Q: What is the target?

A: A bacterial LysR family transcriptional regulator, possibly just one domain of it. The binder is a nanobody.

Q: The target sequence is: MDLKKLRYFIAVAEELHFNRAASKLNMTQPPLTQQIQSLEEELGVKLLERTKRQVRLTAAGAVFLDESRRMVSQLEQAVMRTKRASQGKIGHLSIAFVDSAVGGMLVNVIKGFRERFPEVELSLSSQFKRIITSVS

The starting nanobody is: QVQLVESGGGLVQAGGSLRLSCAASGITDSIFFMGWYRQAPGKERELVAGIFSITGRTYYADSVKGRFTISRDNAKNTVYLQMNSLKPEDTAVYYCAAIVLDSSRYEYWGQGTQVTVSS

Structure prediction before any mutation:
């Protein structure tokens, strides 16, 4: 799971329409759908329900949307603090901070999700497990 | 990867206006933040204004609040800086920059565009 998949999920969750979300993201629908399906597989849960005419959030999807929005806001604030402190310096310190903040925020999203949906079994990818381990 | 091209700089009298543009190309769907920095001779580079791709939230340095406006055209992957009520103190090279998550190179920079405000 990465920030790109969260961005795509937030767009679909806010539009409740894959074509409109894809247009806002300046992409076509098939890769967007694939990224959402990949996210659901990594979480082991459906976030969206689709019929031929309608897209809606599941209960898990609504919770995940709230947690994802909170994480993105926290990341934005962290980036701004770093950029102000570094005065635009291109350097390893700025890169290391962004990596650490993303990993820590993803862990908090998963933790908050598990607290709200304790009966849902979560499947974590190897890439996501590495991110969690590197933050600890 | 990501390439940034600035345009719109130039010479303008104090109190005038300019609009800077920054067009992004390449793998742009991973851009998290785009912003404008400026560097006057003998001074450190400073963040002037920025916009986040996911939320659209904006940032402005105190020295430009109320005079500068940043905006983004998602369809063109272009960020604009509208600079009004320009002062001689705004004279600098203005650089567009992007933060790209999911890349080994997290920051990309344009070549810069000169803005000169005459008194």
């Amino acid at each position: 799971m990465d920030l790109k998949k969260l961005r795509y999920f937030i767009a679909v969750a806010e539009e409740l329409h894959f074509n409109r979300a894809a247009s806002k993201l300046n992409m076509t629908q098939p890769p967007l759908t694939q990224q959402i399906q990949s996210l659901e597989e990594e979480l082991g849960v459906k976030l969206l329900e689709r019929t031929k005419r309608q897209v809606r959030l599941t209960a898990a999807g609504a919770v995940f949307l709230d947690e994802s929005r909170r994480m993105v806001s926290q990341l934005e604030q962290a980036v701004m603090r770093t950029k102000r402190a570094s005065q635009g310096k291109i350097g390893h310190l700025s890169i290391a901070f962004v990596d650490s903040a993303v990993g820590g925020m993803l862990v908090n999203v998963i933790k908050g999700f598990r607290e709200r949906f304790p009966e849902v079994e979560l499947s974590l990818s190897s890439q996501f497990k590495r991110i969690i381990t590197s933050v600890s | 990867q990501v390439q940034l091209v600035e345009s719109g700089g130039g010479l303008v009298q104090a109190g005038g206006s300019l609009r800077l543009s920054c067009a992004a190309s390449g793998i742009t769907d991973s851009i998290f933040f785009m912003g404008w920095y400026r560097q006057a001779p003998g001074k450190e580079r400073e963040l002037v204004a920025g916009i986040f791709s996911i939320t659209g939230r904006t940032y402005y340095a105190d020295s430009v609040k109320g005079r500068f406006t940043i905006s983004r055209d998602n369809a063109k992957n272009t960020v604009y800086l509208q600079m009004n009520s320009l002062k001689p103190e705004d004279t600098a090279v203005y650089y567009c920059a992007a933060i790209v998550l999911d890349s080994s190179r997290y920051e990309y920079w344009g070549q810069g565009t000169q803005v000169t405000v005459s008194s």

Where does it sit?

A: On a mostly helical surface combining the target's Leu3 to Tyr8, Val72 to Lys83, and a stretch from Gly88 to Asp99. Numbering is sequential along each chain, not by an antibody scheme. All structures and outcomes here are computed, not measured. Each variant is compared with the parent sequence, the best design so far.

Q: Indicate whether I31D+L101Y+E107Y raises, lowers, or preserves predicted binding.

A: Lowers it sharply, leaving no reliable pose. In the parent, the binder's Ile31 grazes target Arg7, Leu101 rests against target Leu3 and Val98, and Glu107 forms a salt bridge with target Lys83. Tyrosine cannot keep that charge pairing, but no single mutation can be blamed.

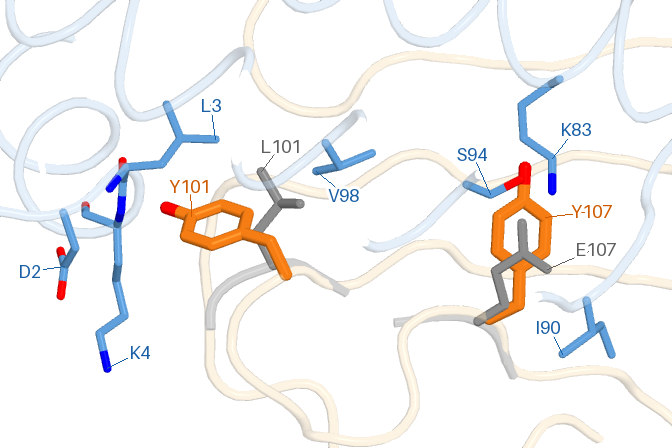
E107Y and L101Y overlaid on the parent's pose, with old side chains gray, new ones orange, and target residues, including Leu3, Lys83 and Val98, blue. Throughout, dashed lines are the polar contacts of just the one model drawn; the text follows the consensus of the predictions, so the two can differ.

Q: Would ordering T55R+R57I give me a better binder, by the predictions?

A: No, a much worse one, which cannot be placed confidently. Both binder residues, in CDR2, engage target Glu76: Thr55 by a hydrogen bond and Arg57 by a salt bridge. Moving the arginine along the loop apparently cannot replace that arrangement.

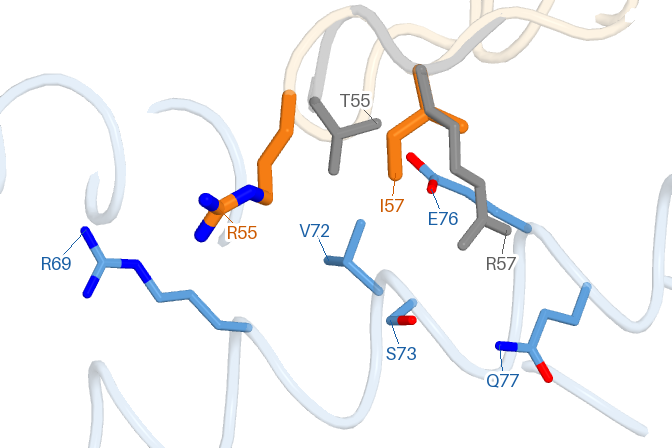
T55R+R57I overlaid on the parent's pose near target Val72, Ser73 and Glu76.

Q: Is predicted binding diminished in the Y59H variant?

A: No, it is about the same, and the parent stays. The binder's Tyr59, in CDR2, lies against target Met80 and Arg84. Histidine keeps only Met80, while binder Phe33 gains contact with target Lys83.

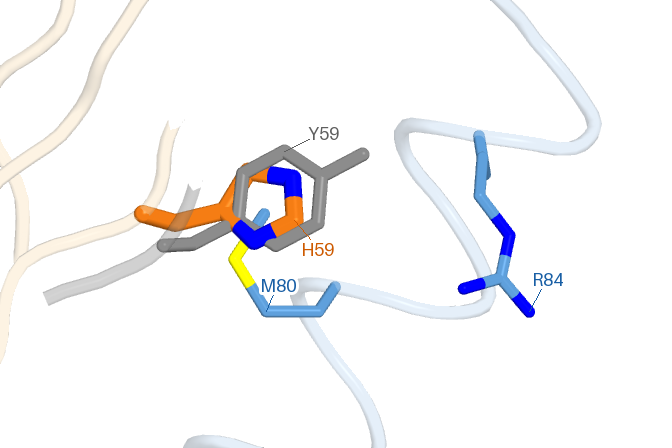
Y59H beside target Met80 and Arg84.

Q: Would Y59F be a predicted gain or loss?

A: Neither one, so it is not kept. Phenylalanine also retains target Met80 and lets go of Arg84. Neither that contact nor the tyrosine hydroxyl seems to contribute much.

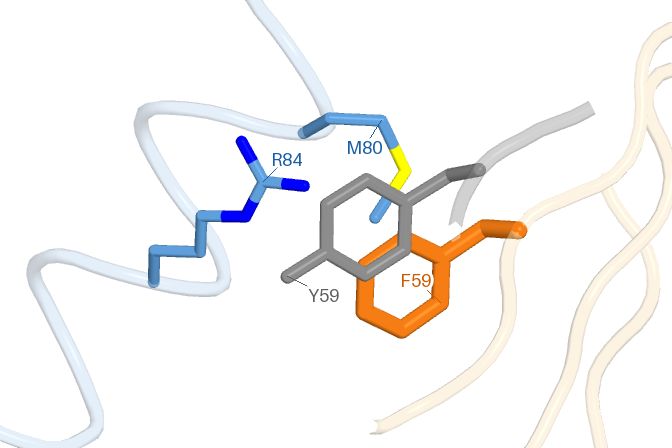
Y59F beside target Met80 and Arg84.

Q: Does S53I+L101F improve predicted recognition of the target?

A: Yes, recognition improves, and this becomes the parent. In the binder's CDR3, Phe101 keeps leucine's contacts with target Leu3 and Val98 and adds Leu75 and Val102, a nonpolar patch suited to a ring. Binder position 53 only brushes target Arg7, before and after. Binder Glu44 gains a salt bridge to target Lys89, while Glu107 loses its bridge to Lys83. This variant alone cannot apportion the credit.

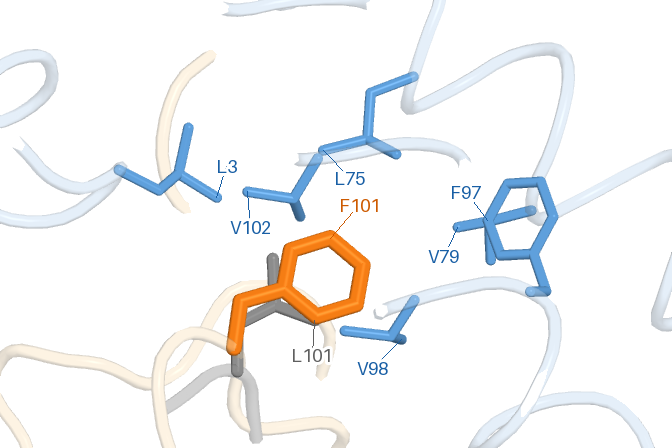
L101F among target Leu3, Leu75, Val98 and Val102.

Q: Does R57L raise, lower, or preserve predicted binding?

A: Lowers it greatly, and no dependable pose remains. In this parent the binder's Arg57 hardly reaches target Glu76, so the contacts do not explain the size of the loss. A positive charge near that glutamate may matter even without a close salt bridge.

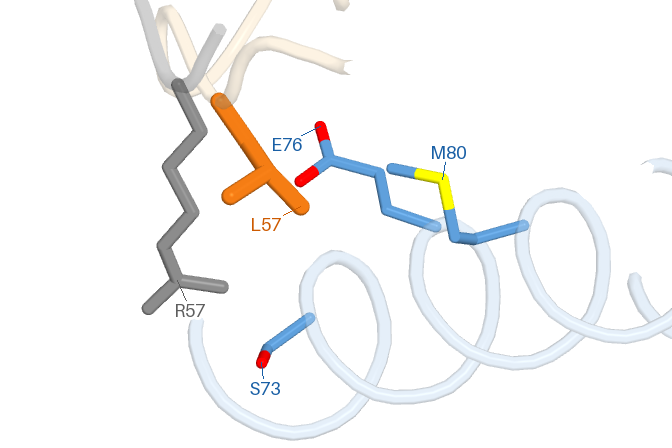
R57L near target Ser73, Glu76 and Met80.

Q: Would ordering F33I+Y59W give me a better predicted binder?

A: No, a far worse one, with its placement uncertain. The binder's Phe33, in CDR1, lies against target Lys83, and Tyr59 against Met80. Tryptophan may be too bulky, or branched isoleucine may fit poorly; the two effects cannot be separated.

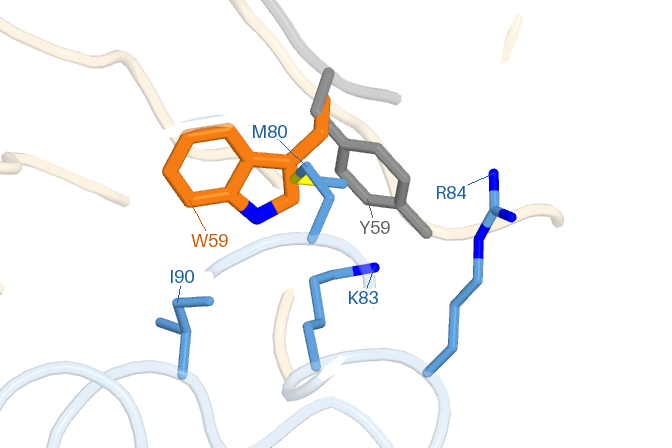
Y59W near target Met80, Lys83 and Arg84.

Q: Is binding expected to diminish in the F52G variant?

A: Yes, it diminishes, and the parent stays. The binder's Phe52, in CDR2, covers target Glu76, Val79 and Met80, whereas glycine scarcely meets Glu76. The nanobody shifts, gaining contacts with target Ser73 and Val79 but losing others with Lys83 and Lys89. The ring probably helps seat it on this helix.

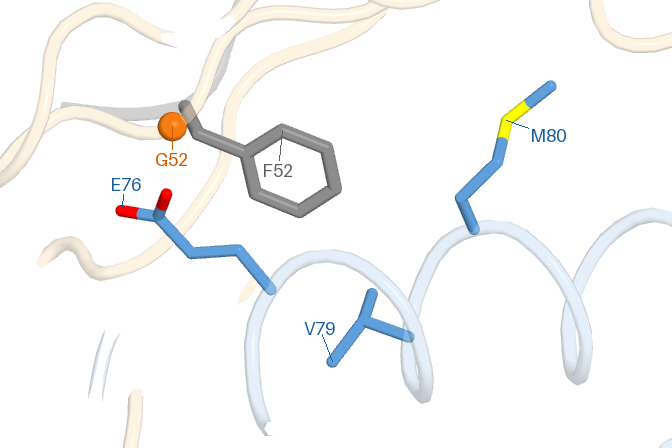
F52G facing target Glu76, Val79 and Met80.

Q: Would F101L be a gain or a loss in the predictions?

A: Neither one, so Phe101 stays. Leucine keeps target Leu3 and Val98 and gives up Leu75 and Val102, while binder Glu107 regains its salt bridge with target Lys83. The ring's extra contacts thus seem dispensable here, and S53I may have contributed to the earlier gain.

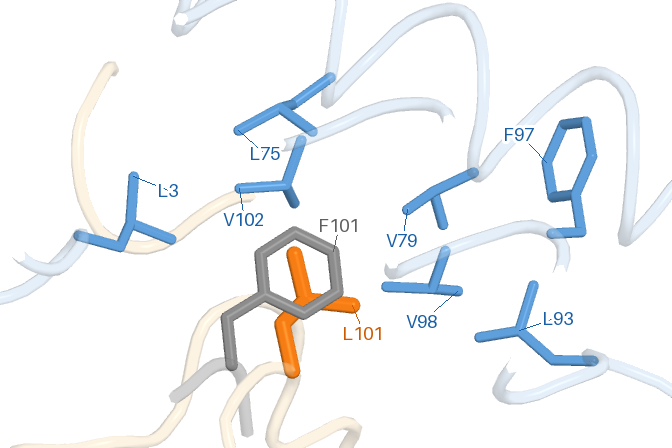
F101L among target Leu3, Leu75, Val98 and Val102.

Q: Does I99L confer better recognition, as modelled?

A: No; recognition is essentially unaffected, and the parent stands. The binder's Ile99, in CDR3, skims target Val79 and Lys83. Leucine settles against Val79, but this closer nonpolar contact brings no evident benefit.

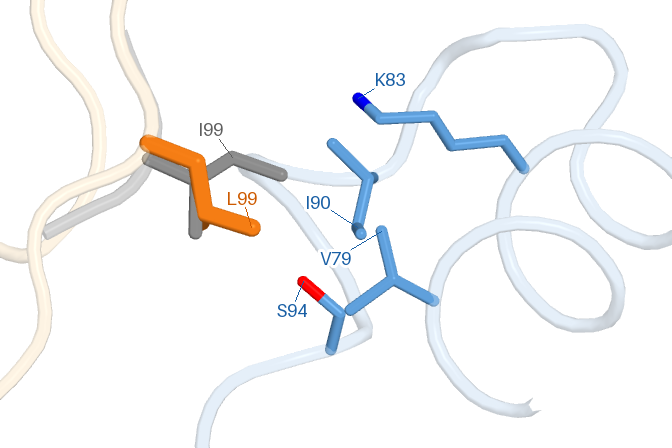
I99L near target Val79 and Lys83.

Q: Indicate whether T55N raises, lowers, or preserves computed binding.

A: Lowers it steeply, with no trustworthy pose. The binder's Thr55 both lies against target Glu76 and hydrogen bonds to it. Asparagine can donate hydrogen bonds too, but with a different reach and shape, so the site probably depends on threonine's geometry more than on polarity alone.

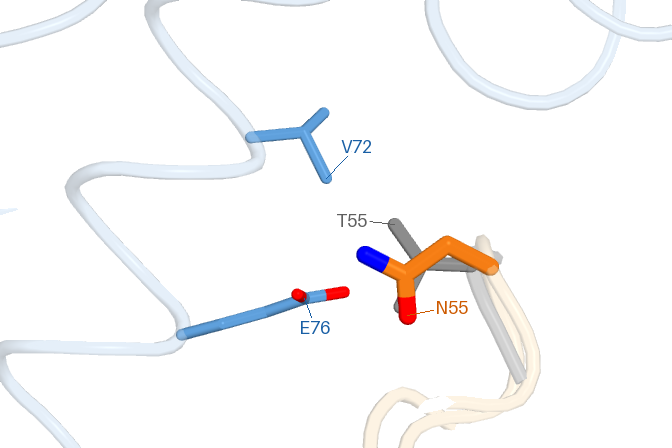
T55N overlaid on the parent's pose beside target Val72 and Glu76.

Q: Would I53M+Y59E+Y106L be a better binder to order, going by the predictions?

A: Yes, a better binder, and the new parent. In the binder, Met53 grazes target Arg7 as isoleucine did, and Glu59 keeps the contact with Met80. Leu106, in CDR3, retains target Ile95 and Val98 but loses tyrosine's hydrogen bond to Asp99. Binder Phe32 gains contact with target Val79. These modest changes do not reveal which mutation helps.

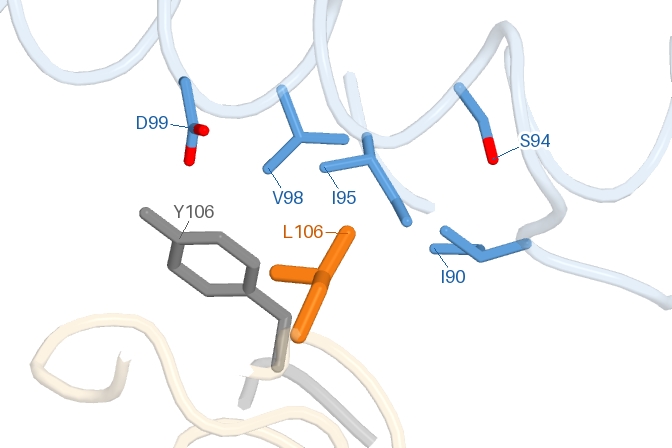
Y106L near target Ile95, Val98 and Asp99.

Q: Is modelled binding diminished in the D29E+R57G+F101L variant?

A: Yes, severely, and no convincing pose emerges. The binder's Asp29, in CDR1, hydrogen bonds to target Tyr8 and, through backbone, to Arg7. Arg57 lies loosely near target Glu76, and Phe101 occupies the Leu3 patch. F101L alone was tolerated in an earlier parent and replacing Arg57 was not, which makes R57G a suspect without clearing D29E.

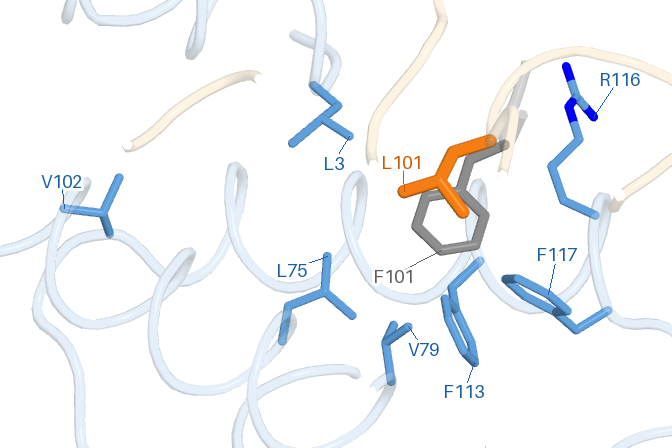
F101L near target Leu3, Leu75 and Val102.

Q: Would M53S+E107D be a gain or a loss for predicted binding?

A: A large loss. Binder position 53 goes from brushing target Arg7 to having no consistent contact. The binder's Glu107 rests on target Ile90, while the shorter aspartate only skims that loop, and binder Phe33 leaves target Lys83. Lost reach is a plausible cause, though either mutation could be responsible.

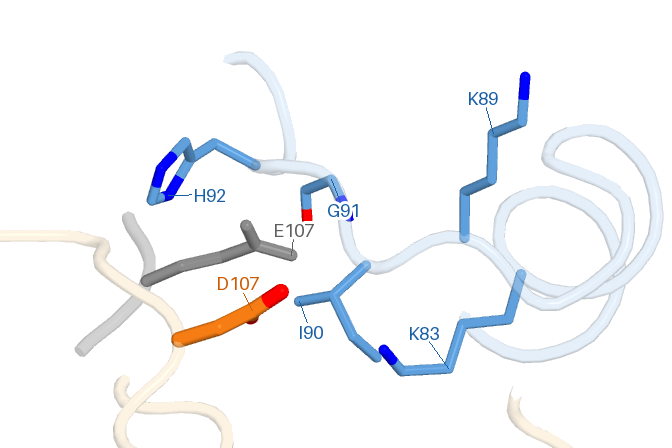
E107D near target Lys83, Ile90 and Gly91.

Q: Does F33E improve predicted recognition?

A: Yes, recognition improves greatly, and this becomes the parent. The binder's Phe33 merely leans on target Lys83, whereas glutamate forms a salt bridge with it. Binder Glu59 now bridges to the same lysine, although binder Asn74 loses hydrogen bonds to target Lys24 and Asn26. This single mutation suggests that the lysine is better served by an opposite charge than by a ring.

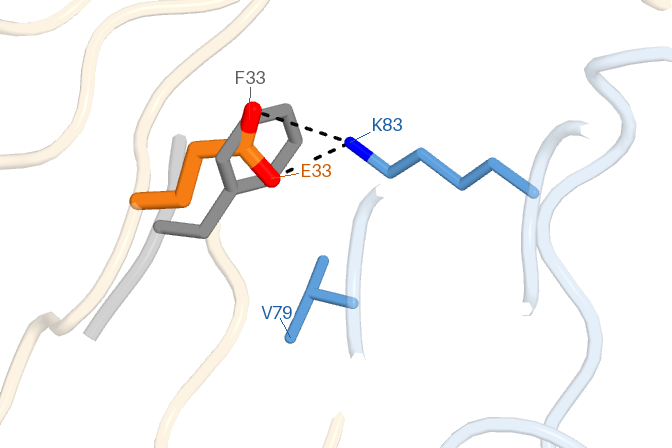
F33E beside target Val79 and Lys83.

Q: Does T28L+S30N raise, lower, or preserve binding in the predictions?

A: Raises it, so both mutations are carried forward. In the binder's CDR1, Leu28 grazes target Arg7 and Asn26 just as threonine did, and Asn30 gives up serine's hydrogen bond to target Lys4. These local contacts do not explain the gain. Farther off, binder framework Tyr37 gains a hydrogen bond to the backbone of target Gly88, while Glu44 loses its bridge to Lys89.

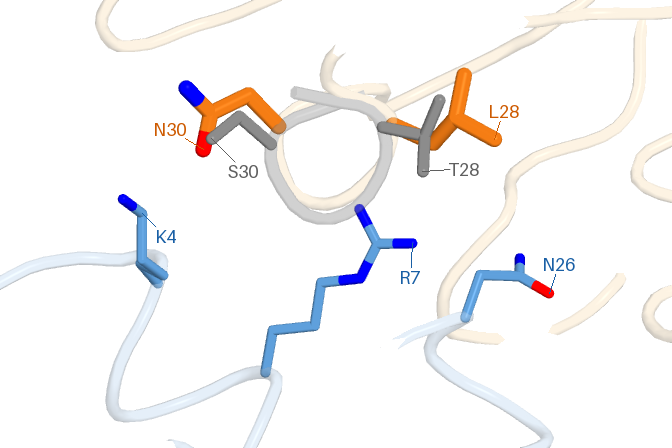
T28L+S30N near target Lys4, Arg7 and Asn26.

Q: Would ordering F32N+L106F get me a better predicted binder?

A: No, a much worse one. The binder's Phe32 spans target Leu3, Leu75, Glu76 and Val79, but small, polar asparagine only brushes Leu3. Binder Leu106 contacts target Leu93, Ile95 and Val98, while phenylalanine keeps just Ile95. Both positions lose nonpolar packing, so either or both may be at fault.

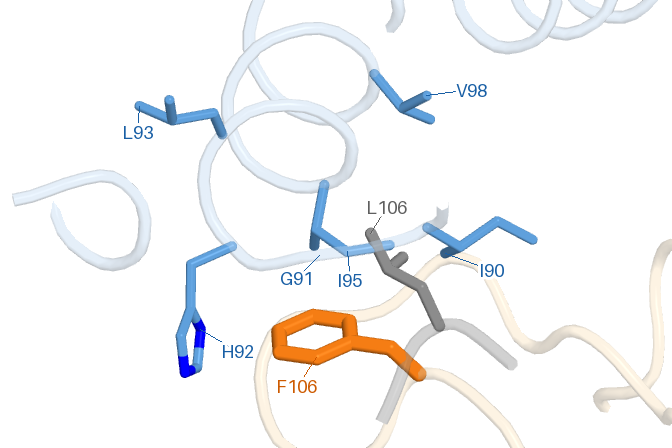
L106F near target Leu93, Ile95 and Val98.

Q: Is predicted binding diminished in the D29Y+F101I variant?

A: Yes, heavily. The binder's Tyr29 keeps aspartate's contacts with target Lys4, Arg7 and Tyr8, except for the hydrogen bond to Tyr8. It also removes a negative charge from that basic neighborhood. Binder Ile101 keeps target Leu3 and Val98 but loses Leu75, and Tyr37 loses its hydrogen bond to target Gly88. Neither mutation is isolated.

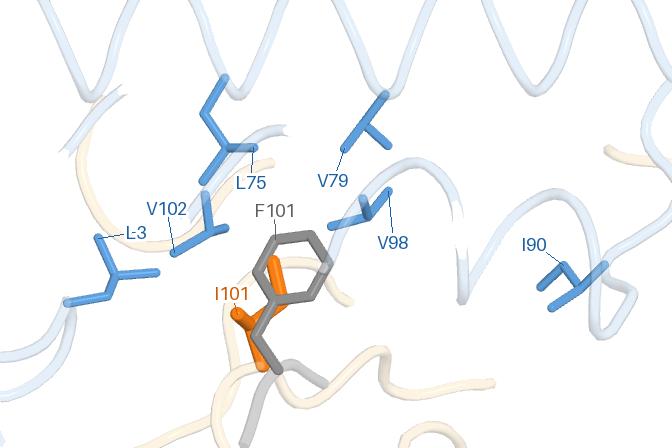
F101I among target Leu3, Leu75 and Val98.

Q: Which design is best overall?

A: The one carrying T28L+S30N+F33E+S53M+Y59E+L101F+Y106L. It is predicted to bind far better than the start, with a confidently modelled interface.

Its sequence is: QVQLVESGGGLVQAGGSLRLSCAASGILDNIFEMGWYRQAPGKERELVAGIFMITGRTEYADSVKGRFTISRDNAKNTVYLQMNSLKPEDTAVYYCAAIVFDSSRLEYWGQGTQVTVSS

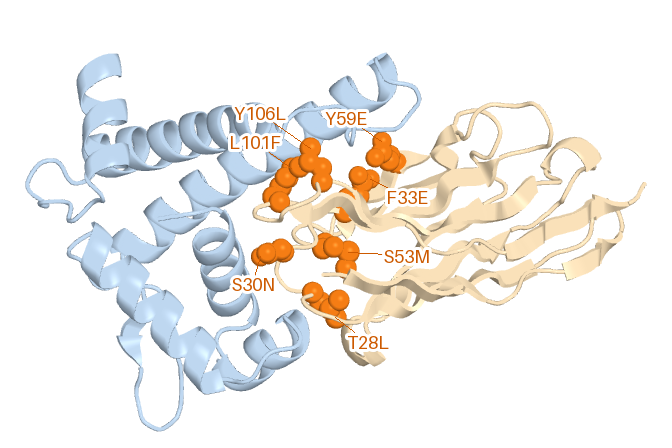
The final complex, with the target pale blue, the binder pale orange, and side chains that differ from the start as orange spheres.

Q: What does this target want from a binder?

A: The predictions favor complementary charges on either side of a hydrophobic center. Target Lys83 favors glutamate at binder position 33, the clearest single gain, joined by Glu59. Target Glu76 favors the binder's Thr55 and Arg57, and every variant replacing either fares far worse.

Between them, the predictions favor binder Phe52 over target Val79 and Met80. Binder Phe32, phenylalanine or leucine at 101, and Leu106 cover the nonpolar surface running from target Leu3 and Leu75 to Ile95 and Val98. At the edges, binder Asp29 bonds to target Tyr8, and Tyr37 and Glu107 to the backbone of the Gly88 to Gly91 loop. Support for keeping Asp29, Phe32, Leu106 and Glu107 comes only from their contacts and from combined mutations.

The things to avoid are removing the ring at binder position 52, taking the positive charge from 57, and assuming another polar residue can replace Thr55. Extra contacts alone, as at 99 and 101, need not improve predicted binding.